# Mutating a nanobody against a Bacillaceae cupin

The target is a cupin from Bacillaceae.

Target sequence: MEIKSLSEYQEFSETSFKKQIIFQKQESVVFKLNFMPGQALPLHKHPGTQVYLLVLEGVGEVQLEEEKKKVTTGDVIHVDGDELFAFANTGDTKTSLYVFLNKIPDERYAKNI

Starting nanobody, numbered sequentially along the chain: QVQLVESGGGLVQAGGSLRLACIASGRGFDLYTVAWFRQAPGKEREFVAAIRGWTDKTYYGESVKGRFTISRDNAKNTVYLQMNRLKPEDTAVYFCAADPAGGYYPDRPENYEFWGQGTQVTVSS

Modelled complex:
């Protein structure tokens, strides 16, 4: 059993957003993204994964392919890893995201028995 | 990735105007922070102006405030620098730069991943 406090994952940088790994397992990773105002996670993909994000603090905007939406503290976001995704802290305060990347297990585990 | 091409440089008399354009190839240019920097011979690179991705918030160097205006036209993947009341000290090579991640301080050249080739601006007395 591993227990960690998000208060220990408060690294921010004036140069770029910060990524801090919380848990790393064979088929999944959990990390925190920390954004000062104006910082952004550029358009990217995570092929073969499912991405779940929680806005822990602050506000921002997400882009999925060509569509933008505003998000705020408490919002939960799902993104298919084969789609282009971007996020920016569009507010005046710090924003933090809790991110879970889930890779689909080996095909054997996805089949009916 | 992103390729940046500057245009609109040239020779102009003091007190005149020029409009620079930074044209981007590639996806997501509207999301990038874009800046203009300039470098005169024998001098260090100087921050001129920036426009934030997503919000279009603008920033200006002290030497150009009130004279230069940065703007963005996302339909054309272009960022403009309108330069008015030009002075001989504005003579430099002007570079366009883009930062996908958006550093907190937009006036720091080390935050910019993509750079154009530069365009010469010469202001005669």
């Amino acid at each position: 059993m591993e227990i960690k406090s998000l208060s220990e994952y408060q690294e921010f940088s004036e140069t770029s957003f910060k990524k801090q790994i919380i848990f790393q397992k064979q088929e999944s990773v959990v990390f925190k993204l920390n954004f000062m105002p104006g910082q952004a996670l550029p358009l990217h993909k995570h092929p073969g994964t499912q991405v779940y994000l929680l806005v822990l603090e602050g506000v921002g905007e997400v882009q999925l392919e060509e569509e933008k939406k505003k998000v705020t503290t408490g919002d939960v976001i799902h993104v298919d890893g084969d789609e282009l995704f971007a996020f920016a802290n569009t507010g005046d305060t710090k924003t933090s995201l809790y991110v879970f990347l889930n890779k689909i297990p080996d095909e054997r585990y996805a089949k009916n028995i | 990735q992103v390729q940046l091409v500057e245009s609109g440089g040239g020779l102009v008399q003091a007190g005149g105007s020029l409009r620079l354009a930074c044209i981007a190839s590639g996806r997501g240019f509207d999301l990038y922070t874009v800046a203009w920097f300039r470098q005169a011979p024998g001098k260090e690179r100087e921050f001129v102006a920036a426009i934030r991705g997503w919000t279009d918030k603008t920033y200006y160097g002290e030497s150009v405030k009130g004279r230069f205006t940065i703007s963005r036209d996302n339909a054309k993947n272009t960022v403009y620098l309108q330069m008015n009341r030009l002075k001989p000290e504005d003579t430099a090579v002007y570079f366009c730069a883009a930062d996908p991640a958006g550093g907190y301080y937009p006036d720091r050249p080390e935050n910019y991943e993509f750079w154009g080739q530069g365009t010469q601006v010469t202001v005669s007395s």

All structures and binding outcomes here are computed predictions, not measurements.

## G28→A and T55→I

The nanobody's G28, in CDR1, grazes target L43, while T55, in CDR2, rests against target T90. With both mutated, predicted binding is essentially unchanged, and the starting design remains the current lead. A28 and I55 make the same contacts as their predecessors, and nanobody R52 adds a hydrogen bond to the backbone of target G38.

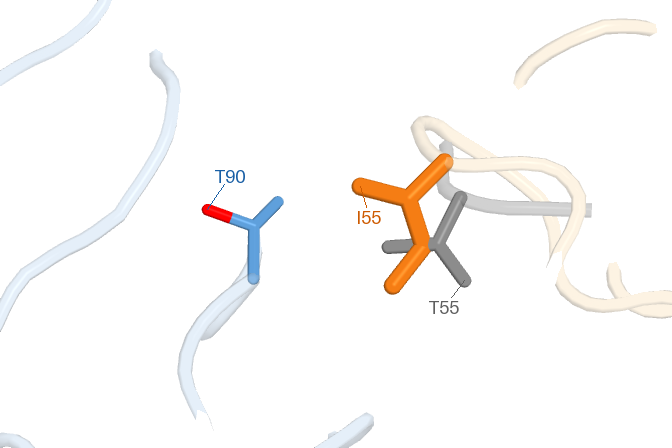
T55→I beside target T90, with the old side chain in gray, the new one in orange and target residues in blue. These views use one predicted model apiece and draw its polar contacts as dashes; the text goes by what most predictions agree on, which may be fewer bonds.

## N111→R

N111, in CDR3, only brushes target T15. Arginine makes no appreciable predicted difference and is not kept. It packs against T15 and hydrogen-bonds to its backbone, so an added contact need not bring a gain.

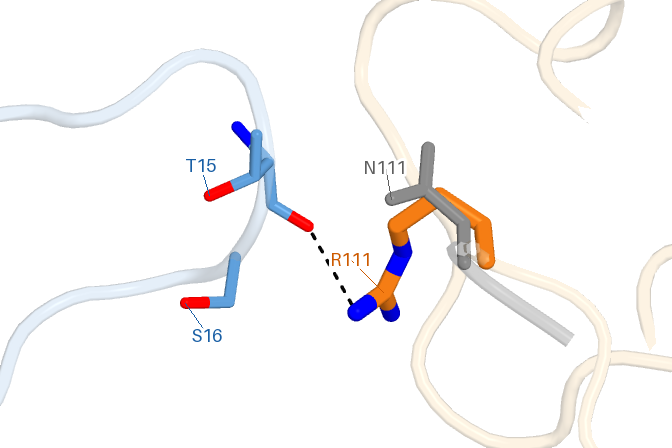
N111→R with target T15 and S16.

## P100→Q and N111→D

In CDR3, P100 lies against target P42, and N111 has its marginal contact with target T15. The variant suffers a large predicted loss and has no reliable binding pose. Removing proline may loosen the loop, or aspartate may be unwelcome near acidic target E14; the two effects cannot be separated.

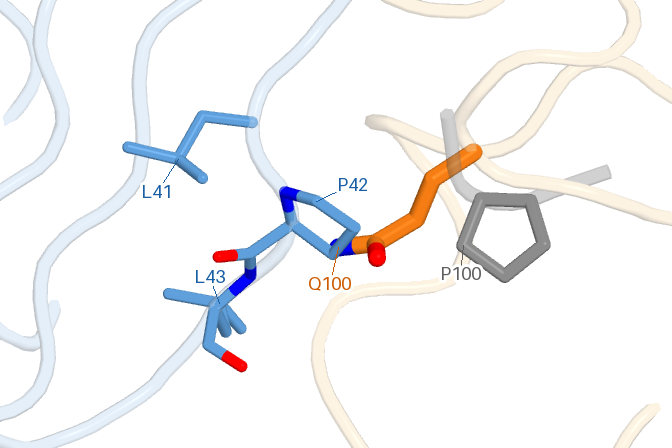
P100→Q, overlaid on the current lead's pose, with target L41, P42 and L43.

## W54→F and A101→S

W54, in CDR2, spreads across target E61, V62, Q63, K68, A86, F87, A88 and T90. A101, in CDR3, touches target F17 and shares a backbone hydrogen bond with target A40. The variant is predicted to bind far more weakly and cannot be placed with confidence. Phenylalanine may be too small to cover this patch, although the serine could also contribute.

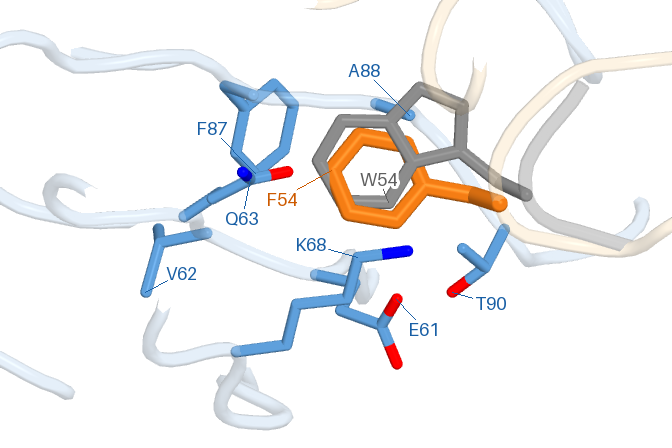
W54→F with target E61, V62, Q63, K68, F87, A88 and T90.

## T55→S and G102→T

T55 contacts target T90, and G102, in CDR3, skims target G38, Q39 and A40. A large predicted loss follows, leaving the pose uncertain. Serine removes a methyl group beside T90, while threonine, branched close to the backbone, may strain CDR3. Either could be responsible.

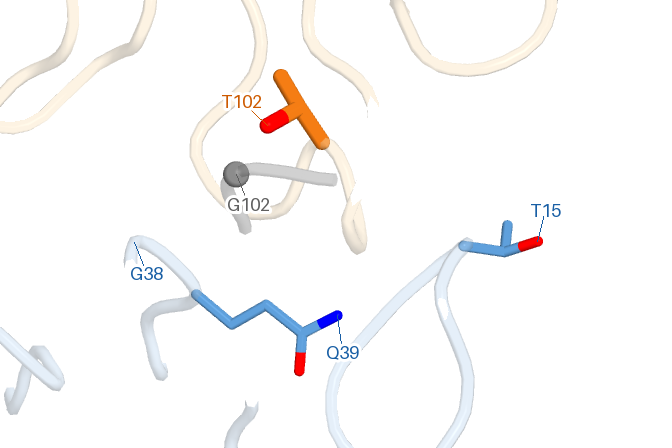
G102→T, overlaid on the current lead's pose, with target T15, G38 and Q39.

## G102→Q and G103→S

Both CDR3 glycines make only faint contact, G102 with target G38, Q39 and A40, and G103 with target E14, T15 and Q39. The variant is predicted to bind more tightly and becomes the current lead.

Q102 packs against Q39 and A40 and hydrogen-bonds to the G38 backbone, while S103 touches T15 and bonds to its backbone. Together, these polar side chains probably make use of exposed backbone groups, outweighing a lost hydrogen bond between nanobody Y105 and target E14.

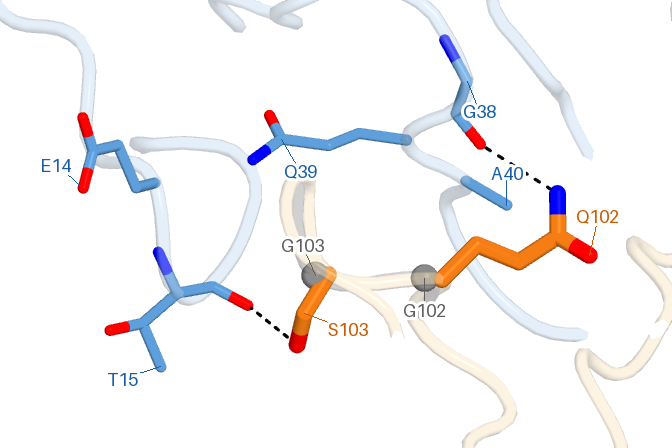
G102→Q and G103→S with target E14, T15, G38, Q39 and A40.

## D30→H and Y104→L

D30, in CDR1, forms a salt bridge with target K68 in the starting design. Y104, in CDR3, lies against target E14, M36 and P37 and shares a backbone hydrogen bond with E14. Predicted binding falls sharply, and no dependable pose emerges. The pair removes both a negative charge and a broad ring, either of which might matter.

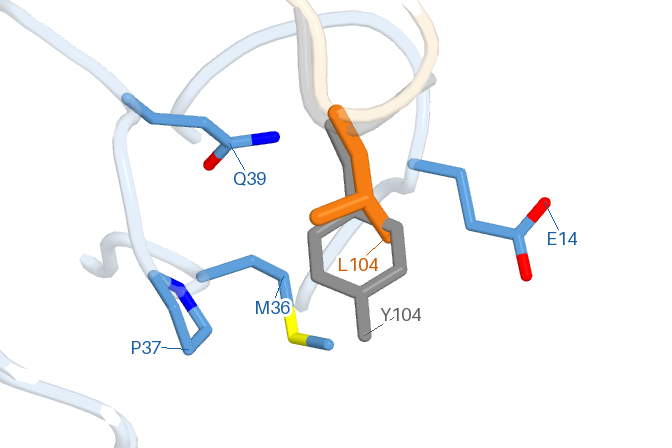
Y104→L with target E14, M36, P37 and Q39.

## L31→F and Y105→F

L31, in CDR1, sits against target L43 and Q63, and Y105, in CDR3, against target E14. The result is a large predicted loss, with no trustworthy pose. Position 105 loses only a hydroxyl, so crowding by the ring at 31 is a plausible but unproven cause.

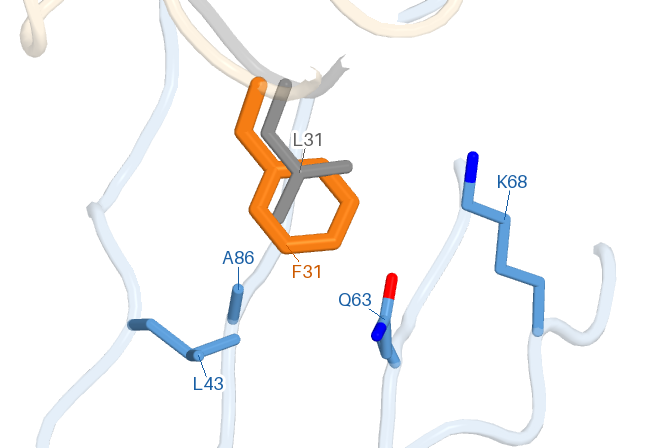
L31→F with target L43, Q63, K68 and A86.

## Y104→K

This single mutation replaces the ring that covers target E14, M36 and P37. The variant is predicted to bind much more weakly. K104 keeps the backbone hydrogen bond and gains a salt bridge to E14, but it loses M36 and P37, and nanobody R108 loses its own bridge to E14. The lysine apparently trades one ion pair for another while giving up nonpolar packing.

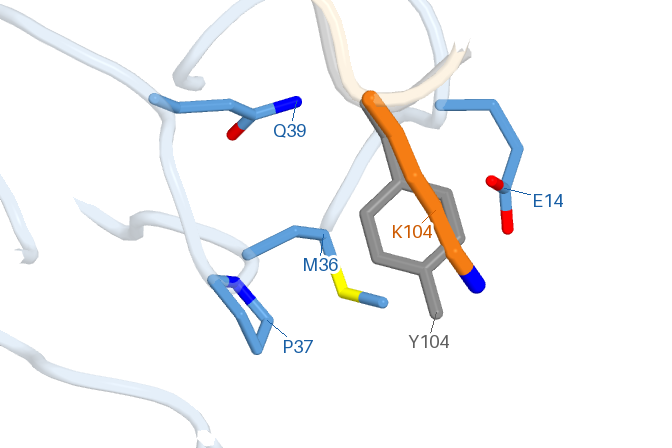
Y104→K with target E14, M36, P37 and Q39.

## A101→Y

In the current lead, A101's only steady contact is its backbone hydrogen bond with target A40. Tyrosine brings a large predicted gain and is carried forward. Y101 preserves that bond and packs against target S16, F17 and P42. Aromatic rings pair well with phenylalanine and proline, and this one probably fills space that alanine leaves empty.

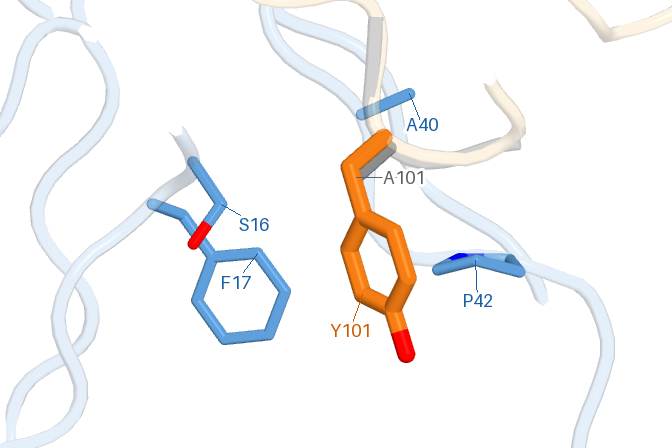
A101→Y with target S16, F17, A40 and P42.

## Y101→D and Y105→N

Y101 covers target S16, F17 and P42, while Y105 leans on target E14. Replacing both produces a steep predicted loss. D101 retains S16 and the backbone bond to target A40 but loses F17 and P42, and N105 hydrogen-bonds to E14. A short, charged side chain likely suits the nonpolar patch poorly, though its effect is not isolated.

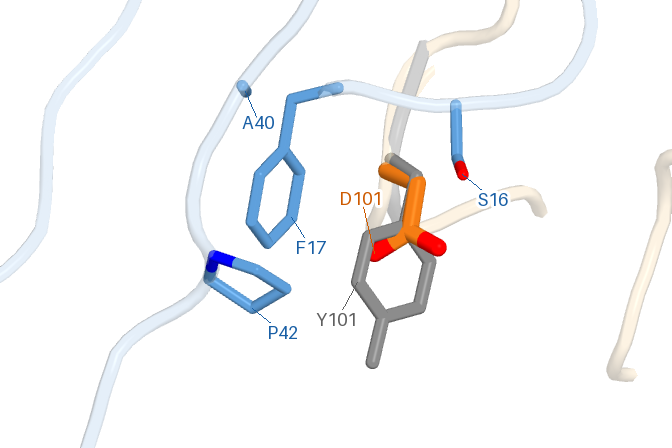
Y101→D with target S16, F17, A40 and P42.

## Y105→L

Here only the tyrosine resting on target E14 changes. Predicted binding holds steady, and the current lead stays. L105 also packs against E14, although nanobody S103 loses its hydrogen bond to target T15. Position 105 seems not to need a ring.

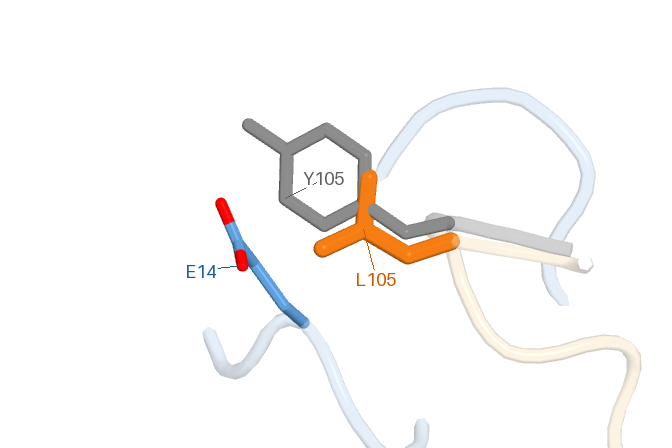
Y105→L with target E14.

## S103→L and Y105→K

S103 touches target T15 and bonds to its backbone, and Y105 contacts target E14. This variant is predicted to bind far more weakly, and its placement is unresolved. Lysine should complement E14, which points tentatively to leucine being too bulky at 103.

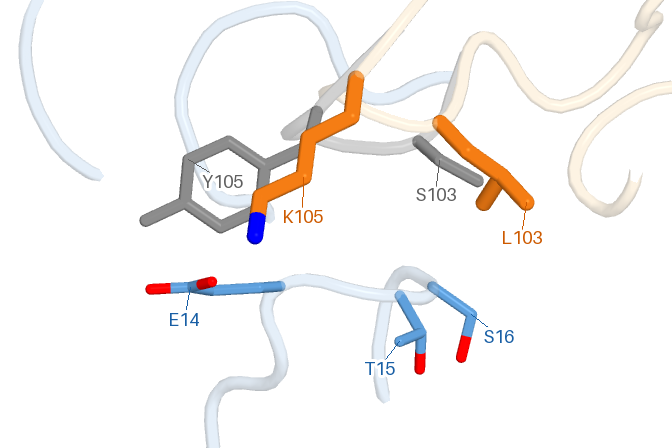
S103→L and Y105→K with target E14, T15 and S16.

## T55→N and Y101→A

T55 meets target T90, and Y101 spans target S16, F17 and P42. The predicted loss is large, and the variant lacks a credible pose. Restoring alanine presumably surrenders the tyrosine's benefit. Earlier leads adopt a pose with A101, however, so asparagine may do further harm.

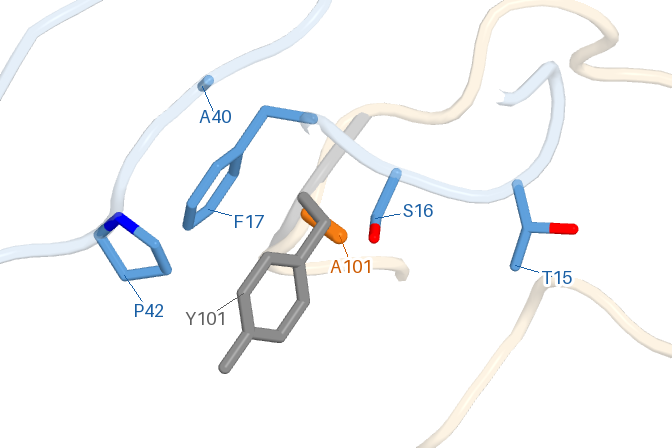
Y101→A, overlaid on the current lead's pose, with target T15, S16, F17, A40 and P42.

## L31→I

Leucine, which touches target L43 and Q63, is exchanged for its isomer. Predicted binding drops steeply. I31 keeps L43 but no longer contacts Q63. With size and hydrophobicity nearly unchanged, the likely explanation is shape, since isoleucine branches closer to the backbone.

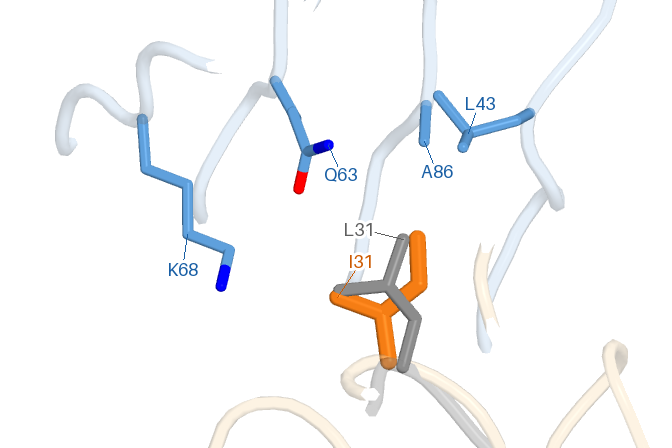
L31→I with target L43, Q63, K68 and A86.

## R52→S and N111→G

R52, in CDR2, lightly contacts target P37 and G38, and N111 does the same with target T15. The variant shows a large predicted loss and no well-defined pose. Such faint contacts do not explain the result; one or both residues may help support the loops.

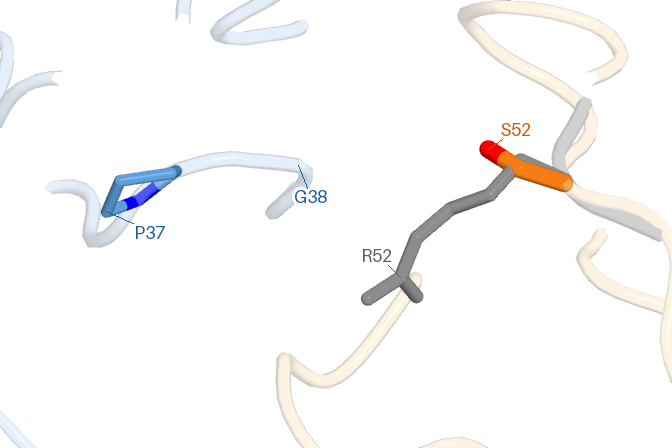
R52→S, overlaid on the current lead's pose, with target P37 and G38.

## V34→A and Y105→R

V34, in CDR1, has no persistent target contact, whereas Y105 lies against target E14. The pair yields a predicted gain and becomes the current lead.

R105 keeps the packing and adds a salt bridge to E14, while A34 stays out of contact. Nanobody R108 loses its bridge to E14, and S103 its hydrogen bond to target T15. Arginine may be the better-placed partner for the glutamate, but an indirect contribution from A34 cannot be excluded.

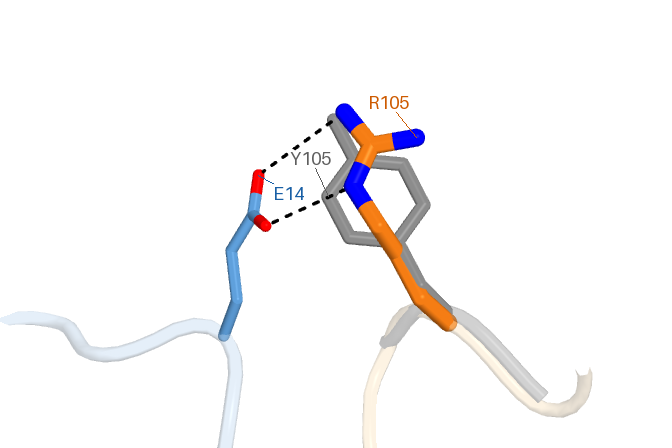
Y105→R with target E14.

## Q102→G and R105→Y

Both mutations restore starting residues. Q102 engages target G38, Q39 and A40, and R105 pairs with target E14. The variant is predicted to bind much more weakly. G102 makes only a backbone hydrogen bond with Q39, and Y105 packs on E14 without an ion pair. Nanobody R108 regains its bridge to E14 and R52 contacts G38, but these apparently fail to compensate.

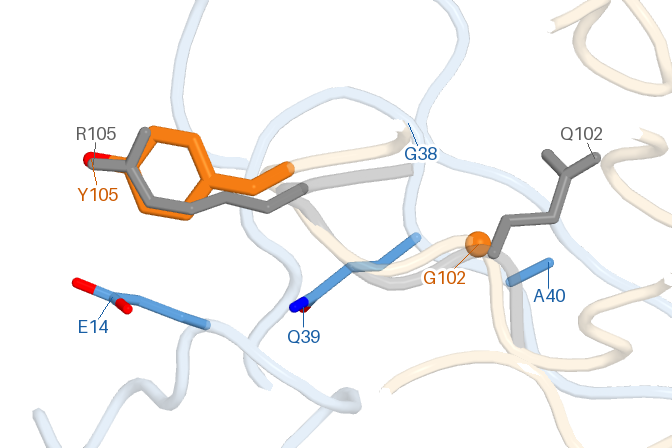
Q102→G and R105→Y with target E14, G38, Q39 and A40.

## P100→N and Y101→L

P100 touches target P42, and Y101 covers target S16, F17 and P42. Together the mutations cause a large predicted loss. N100 still meets P42, and L101 keeps F17, P42 and the backbone bond to target A40, but loses S16. Nanobody D30 and S103 recover their bonds to target K68 and T15. Reduced coverage at 101, a looser loop without proline, or both may outweigh these additions.

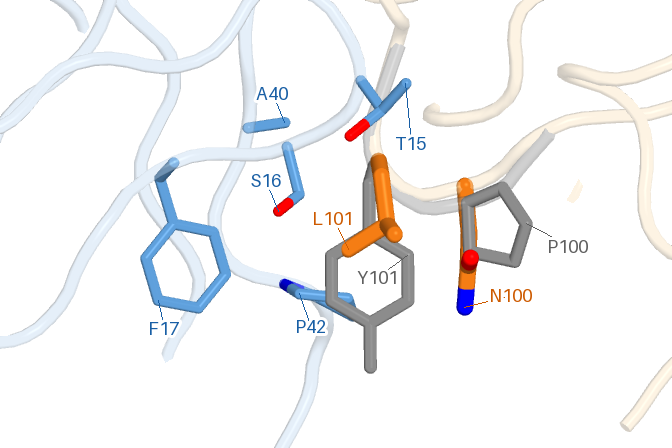
Y101→L and P100→N with target T15, S16, F17, A40 and P42.

## The final design

The best design carries V34→A, A101→Y, G102→Q, G103→S and Y105→R. It is predicted to bind far more tightly than the starting nanobody, with a confidently modelled interface.

Final sequence: QVQLVESGGGLVQAGGSLRLACIASGRGFDLYTAAWFRQAPGKEREFVAAIRGWTDKTYYGESVKGRFTISRDNAKNTVYLQMNRLKPEDTAVYFCAADPYQSYRPDRPENYEFWGQGTQVTVSS

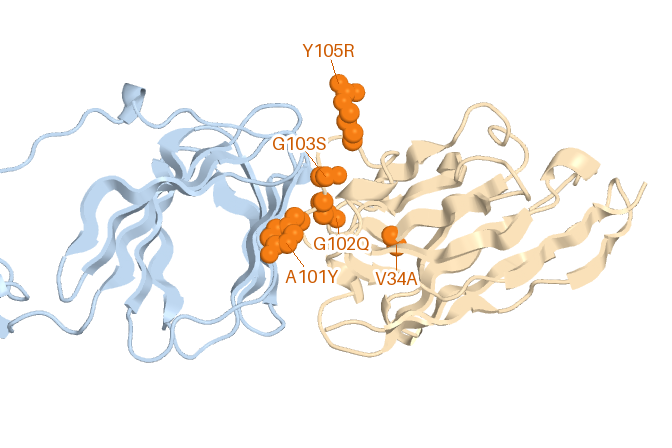
The whole final complex, with the target in pale blue, the nanobody in pale orange and side chains that differ from the start as orange spheres.

## What this target wants from a binder

The predictions favor broad aromatic side chains at three nanobody positions. Y101, the clearest single improvement, covers target S16, F17 and P42. Y104 covers target E14, M36 and P37. W54 spans the strand surface around target E61 to Q63 and A86 to A88, although it is never mutated alone. Leucine at 31 fits against target L43 and Q63, and P100, T55 and R27 complete the interface at target P42, T90 and E66, respectively, with R27 also touching target L43 and L84.

Between the CDR3 rings, the predictions favor glutamine at 102, reaching the backbone of target G38, and a small serine at 103 beside target T15. Position 105 tolerates tyrosine or leucine, but arginine paired with target E14 appears in the best design, alongside A34.

The clearest changes to avoid are isoleucine at 31 and lysine at 104. Paired mutations also caution against shrinking 54 or 101, replacing P100 or R52, and placing threonine at 102 or leucine at 103. A new hydrogen bond or salt bridge is not expected to help when it comes at the cost of well-fitted nonpolar packing.